# Shaping a minibinder for a staphylococcal deacetylase

Our target was the NodB homology domain of poly-beta-1,6-N-acetyl-D-glucosamine N-deacetylase from Staphylococcus aureus, an enzyme that modifies a biofilm polysaccharide. The site spanned several of its strands and the helices and loops around them.

Here is the target: RSVWINFDDMDETIYENAYPILKKYKIPATGFIITGHVGEENFHNLDMISKKELKEMYKTGLWEFETHTHDLHNLSKNNKSKLMKASEATIIKDLNKSEKYLTKNFKKSQKTIAYPYGLMNDDKLPVIKKAGLKYGFSLEEKAVTPNSNDYYIPRILISDDAFEHLIKRWDGFHEKD

And here is the 63-residue starting binder: MKLFLSLKELKKIYEAGKKGESYNGYSPDFPIYILVFSSKTKNIDEILKKYEKENIEEFKKER

In silico complex, binder last:
């Protein structure tokens, strides 16, 4: 039984609240960063972690950083993300920018994306592969199995409400039979 | 068996598991639970302490 801990949004509250704890216990983590908005104030009402802070976290040897797109993290009124609505050419260009950011600042990319809001169209998953990525993560309350789609691998969102459900239903993060 | 995985380790175990193989002494340990923490998760310390307590006792037996 193993756990991979990761964070979307990568805003200052993660640096303030999660980072010290994970460092204390030497727990590895992955941050999915929106590479076009690093250090930006008031992005979707979040203050984004600065490049300096990300490099501090990286120096611990505990953090890996991967893409949450470069600039496709918006949600329209129809609950479709900018990523979901973008053309193939726009997606590839955006992901190339994020790849360049990751390799420049954090040695290399592991070719992994977390989709904004956990949302992606099935018919656009091949575009993610064409852009050179190897794995894509969604948001779904289920475990990863050998039959998972490499470009739509489930992750469980832990929020205040999800934390209560997880603790009460899933003793030690296991789904009860 | 390692309780907390990096992305690098997760990928290697996942790929080996799809082939019915082990990776570097690790048997594929499915199902795997991937936790995503929000920027507003106030209880992350409590979650990690509870999870660590349950798994530190197994870890201490291996030390």
């Amino acid at each position: 039984r193993s756990v991979w801990i990761n964070f979307d949004d990568m805003d200052e509250t993660i640096y303030e609240n999660a980072y010290p704890i994970l460092k204390k216990y030497k727990i590895p983590a992955t941050g999915f960063i929106i590479t076009g908005h690093v250090g930006e104030e008031n992005f979707h009402n979040l203050d984004m972690i600065s490049k300096k802070e990300l490099k501090e976290m990286y120096k611990t040897g505990l953090w890996e950083f991967e893409t949450h797109t470069h600039d496709l993290h918006n949600l329209s009124k129809n609950n479709k993300s900018k990523l979901m609505k973008a053309s193939e050419a726009t997606i590839i260009k955006d992901l190339n920018k994020s790849e360049k950011y990751l390799t420049k600042n954090f040695k290399k990319s592991q070719k992994t994306i977390a989709y904004p809001y956990g949302l992606m169209n099935d018919d656009k998953l091949p575009v993610i592969k064409k852009a050179g990525l190897k794995y894509g993560f969604s948001l779904e309350e289920k475990a990863v199995t050998p039959n998972s789609n490499d470009y739509y691998i489930p992750r469980i969102l832990i929020s205040d409400d999800a934390f209560e459900h997880l603790i009460k239903r899933w003793d030690g993060f296991h789904e009860k039979d | 068996m390692k309780l907390f995985l990096s992305l690098k380790e997760l990928k290697k175990i996942y790929e080996a598991g799809k082939k019915g193989e082990s990776y570097n002494g690790y048997s594929p340990d499915f199902p795997i639970y991937i936790l995503v923490f929000s920027s507003k998760t106030k209880n992350i310390d409590e979650i990690l302490k509870k999870y660590e307590k349950e798994n530190i006792e197994e870890f201490k037996k291996e030390r």

Every structure and every verdict on binding here came from computation, with nothing measured in an experiment. A script chose the replacements, and each variant was built on and compared with the best design so far, which I'll call the template.

## The first helix

Let's begin with K11I+F59Y. Binder K11, in the first helix, hydrogen-bonded to target Q110 and lay against Y135, while binder F59 had no lasting contact. Predicted binding was about the same, so the template stayed. I11 still touched both target residues without the hydrogen bond, suggesting that the bond was dispensable.

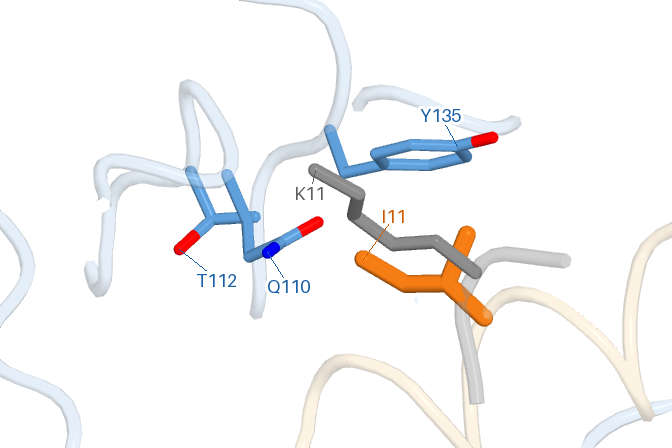
K11I beside target Q110, T112 and Y135, with the old side chain gray, the new one orange and target residues blue. Only one of the repeated predictions is pictured each time, with dashes for its possible hydrogen bonds; a bond that most other predictions lack is treated as absent in the text.

Next came K2T+Y14I. The backbone of binder K2 bonded to target S2. Binder Y14 sat among target Y135, V144 and I153, hydrogen-bonding to D150 and the S148 backbone. By the model, this variant was less likely to bind, and it was set aside. T2 kept the backbone bond, but I14 only grazed target V144, so losing the tyrosine's reach and hydroxyl was the likelier cause.

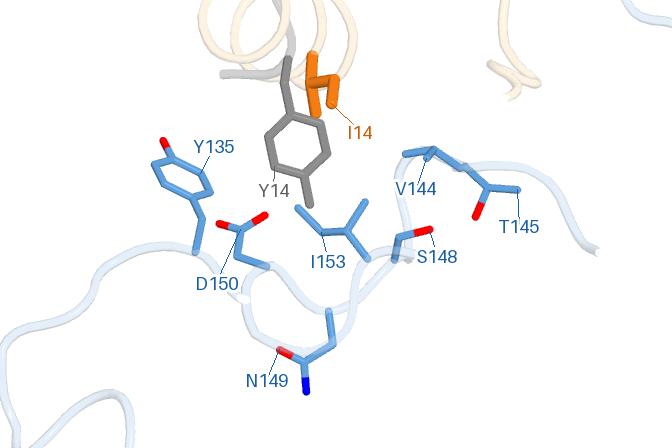
Y14I with target Y135, V144, S148, D150 and I153.

## The strand and the helices on either side

Now consider I34A+D45E. On the binder's strand, I34 touched target W4, F137, V144 and R155 and paired its backbone with I156. In the second helix, binder D45 rested on target I21.

Predicted binding was stronger, and this became the template. A34 retained the pairing and the contacts with target W4 and R155, while E45 added a salt bridge to target K24 and a hydrogen bond to Y25. The smaller side chain may have eased the strand's fit, or the longer acid may have helped by reaching new partners.

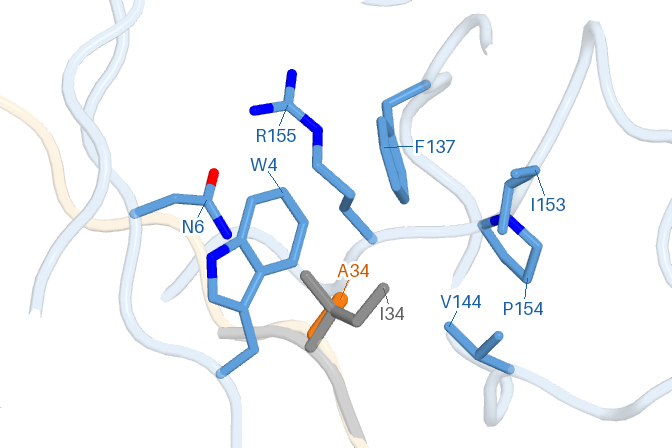
I34A with target W4, F137, V144 and R155.

L7Q+K11H took us back to the first helix. Binder L7 nestled against target W4, E66, Q110, T112 and F137, and binder K11 still bonded to target Q110. The model found binding about as likely as before, and the template was retained. Q7 hydrogen-bonded to target T30 and T112, while H11 touched target F137 and lost the bonds to Q110. Polar gains and losses may have cancelled.

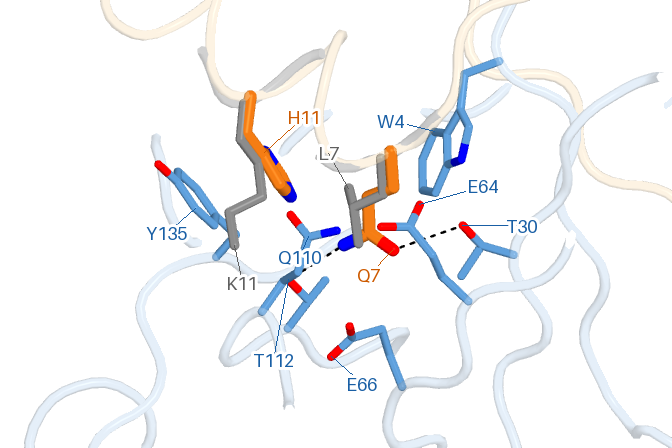
L7Q+K11H with target W4, T30, Q110, T112 and Y135.

E46K+E52I+F59Y changed the second helix. Neither binder glutamate had a steady partner, and F59 only brushed target R1. This variant was more likely to bind, by the model, and all three replacements were carried forward. I52 settled against target Y25 and I27, whereas K46 and Y59 made no lasting contact. Covering that hydrophobic patch was a plausible reason, although the shift in charge could also have contributed.

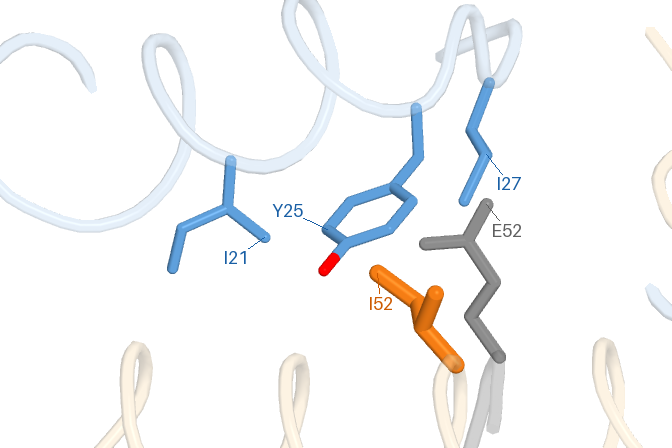
E52I near target I21, Y25 and I27, with the old binder overlaid on the new pose.

What about I32L+N43R+K49M? Binder I32 shared a backbone bond with target V144, N43 skimmed target D160, and K49 leaned on target I21. Predicted binding hardly moved, and the template stood. L32 kept the backbone bond, R43 formed a salt bridge with target D160, and M49 additionally reached target Y25. The contacts did not explain why these additions brought no benefit.

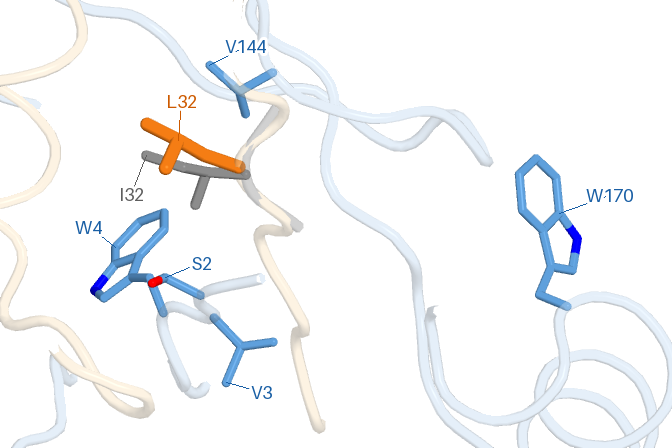
I32L with target S2, V3, W4, V144 and W170.

## The middle of the strand

In K18N+L35Q, the outgoing binder lysine had touched target P146 and formed a salt bridge with D150. The leucine had contacted target V3, I156 and I158, with its backbone paired to W4 and N6.

Predicted binding was weaker, and neither replacement was kept. N18 bonded to the backbone of target N147, while Q35 preserved the pairing and lay against target V3, I158 and F163. Binder K11 also lost its hydrogen bonds to target Q110. The missing salt bridge was a reasonable suspect, but we cannot separate its effect from the glutamine's.

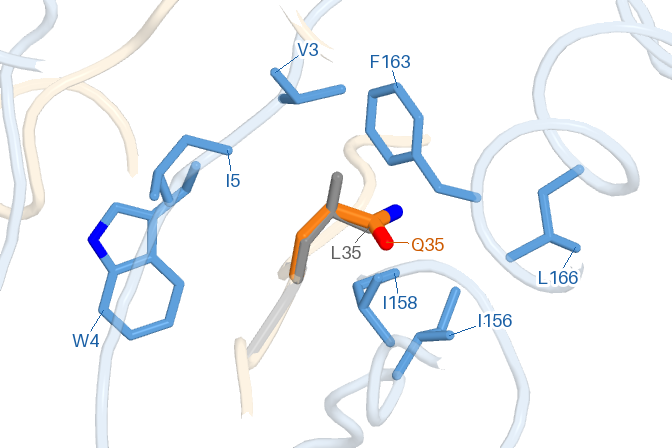
L35Q with target V3, W4, I156, I158 and F163.

L35D+V36A replaced that same leucine together with its neighbor. Binder V36 had touched target N6, F7, D8, R155 and L157, pairing its backbone with I156 and I158.

The model rated this variant more likely to bind, making it the new template. Both positions kept their backbone bonds, but D35 now rested only against target I158 and A36 only against target R155. Binder L48 gained contact with target L22, and binder Y51 moved from target V3 to I5. Perhaps less bulk let the binder settle differently, though the contacts offered no clear reason to favor an acid.

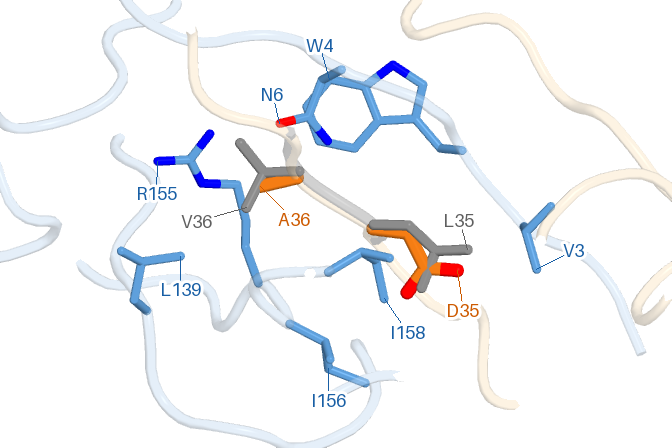
L35D+V36A with target W4, N6, R155, I156 and I158.

D35A+E62L then replaced that aspartate beside target I158, along with binder E62, which bonded to the backbone of target R1. The result was weaker predicted binding, so the template held. A35 kept the backbone bonds and added target F163, while L62 left target R1 for Y25 and K26. The lost hydrogen bond may have mattered, as may the second helix's lost contacts through L48 and Y51.

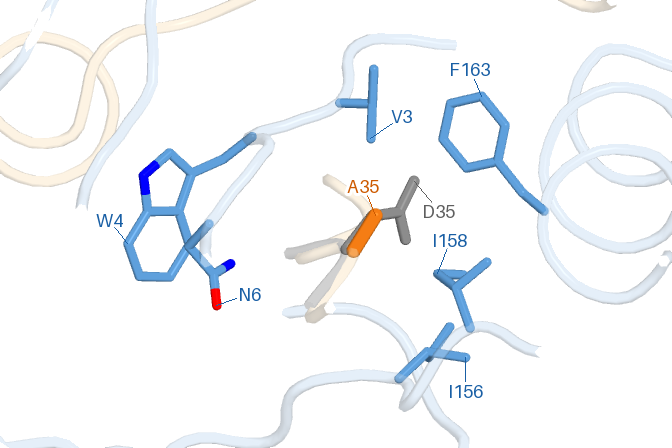
D35A with target W4, N6, I158 and F163.

## Where the first helix met a target loop

Y14M+S39N revisited binder Y14, which lay along the target loop from V144 to D150. Binder S39 touched target D11 and L46. This pair was less likely to bind, according to the model, and was dropped. M14 reached target Y135, V144 and I153 but made no hydrogen bonds, and N39 kept only target L46. Either loss could have contributed.

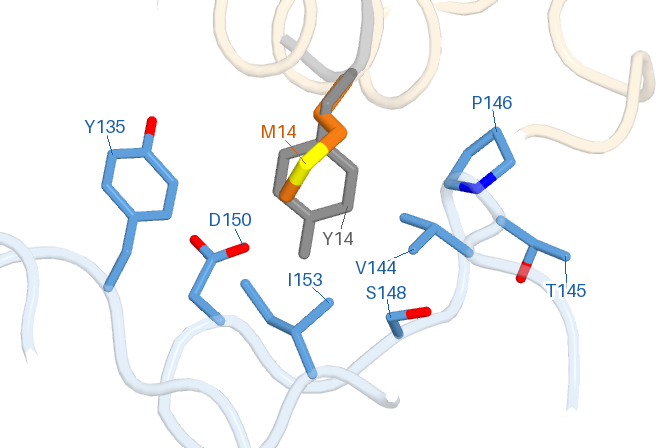
Y14M with target Y135, V144, P146, S148, D150 and I153.

Y14L+Y33F replaced the same tyrosine and one on the strand. Binder Y33 had touched target R1, V3, A143 and F173 and hydrogen-bonded to the G172 backbone.

Predicted binding came out level with the template, which remained in place. L14 contacted only target V144. F33 kept its backbone pairing and found target K142, I156 and W170. So the binder could lose Y14 without a net predicted penalty, possibly because the phenylalanine's new contacts compensated.

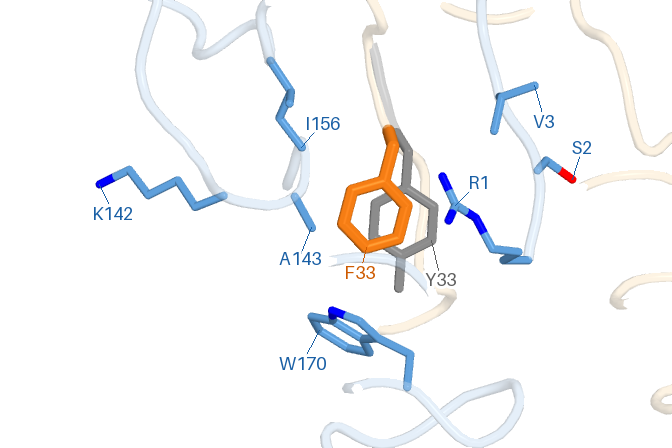
Y33F with target R1, K142, A143, I156 and W170.

## The binder's loops and strand

Near the binder's amino terminus came F4L+L5V. F4 had lain among target V3, I5 and I27, while L5 touched target S2 and paired its backbone with V3. Predicted binding was far weaker, and the template was unchanged. The model could not place this binder reliably, leaving no new contacts to interpret. Losing the aromatic ring, or adding a branch next to the backbone, may have loosened an anchor.

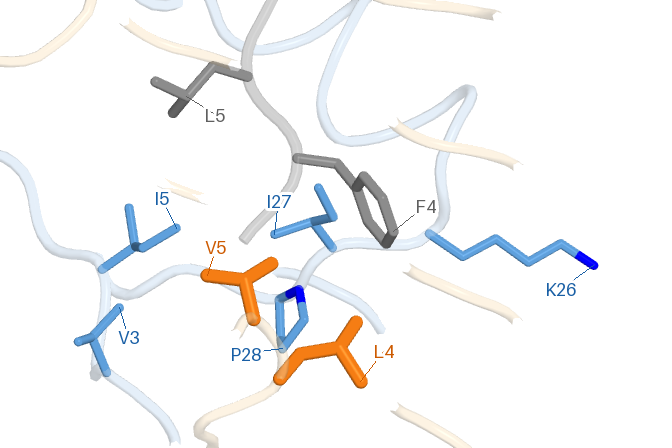
F4L+L5V near target V3, I5, I27 and P28, with the old binder overlaid on the new pose.

P28F+P31L altered the loop before the strand. Binder P28 had only grazed target P146, and binder P31 had brushed target A143 and V144. By the model, binding became far less likely, and the variant was discarded. The binder shifted, with F28 against target V144, T145, P146 and E175, and L31 just reaching target F173 and E175. Proline restricts the backbone, so these residues may have held the loop in a useful shape.

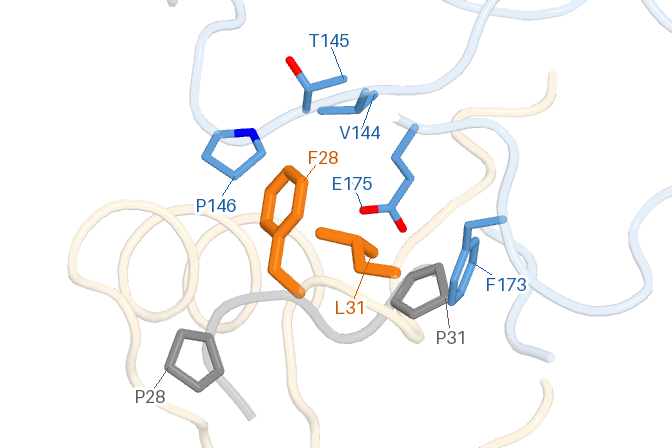
P28F+P31L near target V144, P146, F173 and E175, with the old binder overlaid on the new pose.

Now take K8Q+A34G+F37S. Binder K8 bonded through its backbone to target E64 and sat near the like-charged K108. Binder A34 touched target W4 and R155, and binder F37 lay against target I5, F7 and I158.

Predicted binding weakened greatly, and the template stayed. In a shifted pose, Q8 bonded to target E64, G34 kept only its backbone pairing, and S37 turned to target D8 and D9. Losing the ring's hydrophobic contacts probably hurt, and glycine may have made the strand too flexible.

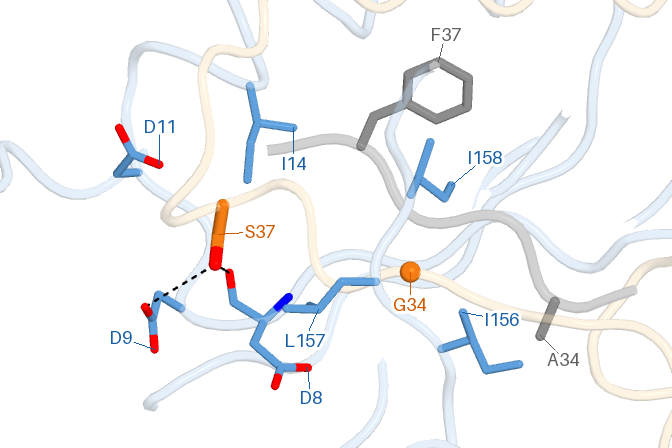
A34G+F37S near target D8, D9, I156 and I158, with the old binder overlaid on the new pose.

## The whole interface

The best design carried I34A+L35D+V36A+D45E+E46K+E52I+F59Y. Its predicted binding was far stronger than the starting binder's, and its interface was modelled with confidence.

Here is its sequence: MKLFLSLKELKKIYEAGKKGESYNGYSPDFPIYADAFSSKTKNIEKILKKYIKENIEEYKKER

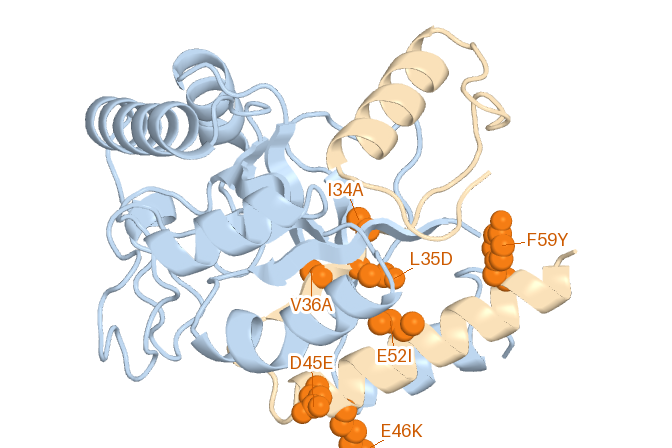
The final complex, with the target pale blue, the binder pale orange and side chains that differ from the start as orange spheres.

So what did this target want? The predictions favored a binder strand, positions 33 to 37, paired through its backbone with target S2, W4, N6, D8, I156 and I158. The preferred version had small alanines at 34 and 36, aspartate at 35, and aromatic rings at both ends.

Around that strand, the predictions favored hydrophobic F4 and L5 at the binder's amino terminus, and hydrophobic I52 against target Y25 and I27. In the first helix, they favored positive K18 and, usually, the ring and hydroxyl of Y14, both engaging target D150. Binder positions 7 and 11 tolerated other chemistry.

The predictions argued against trimming F4 and L5 together, replacing both loop prolines, or stripping the strand down to glycine at 34 and serine at 37. Because replacements came in groups, these preferences remained inferences about individual positions, and extra contacts alone were no guarantee of stronger predicted binding.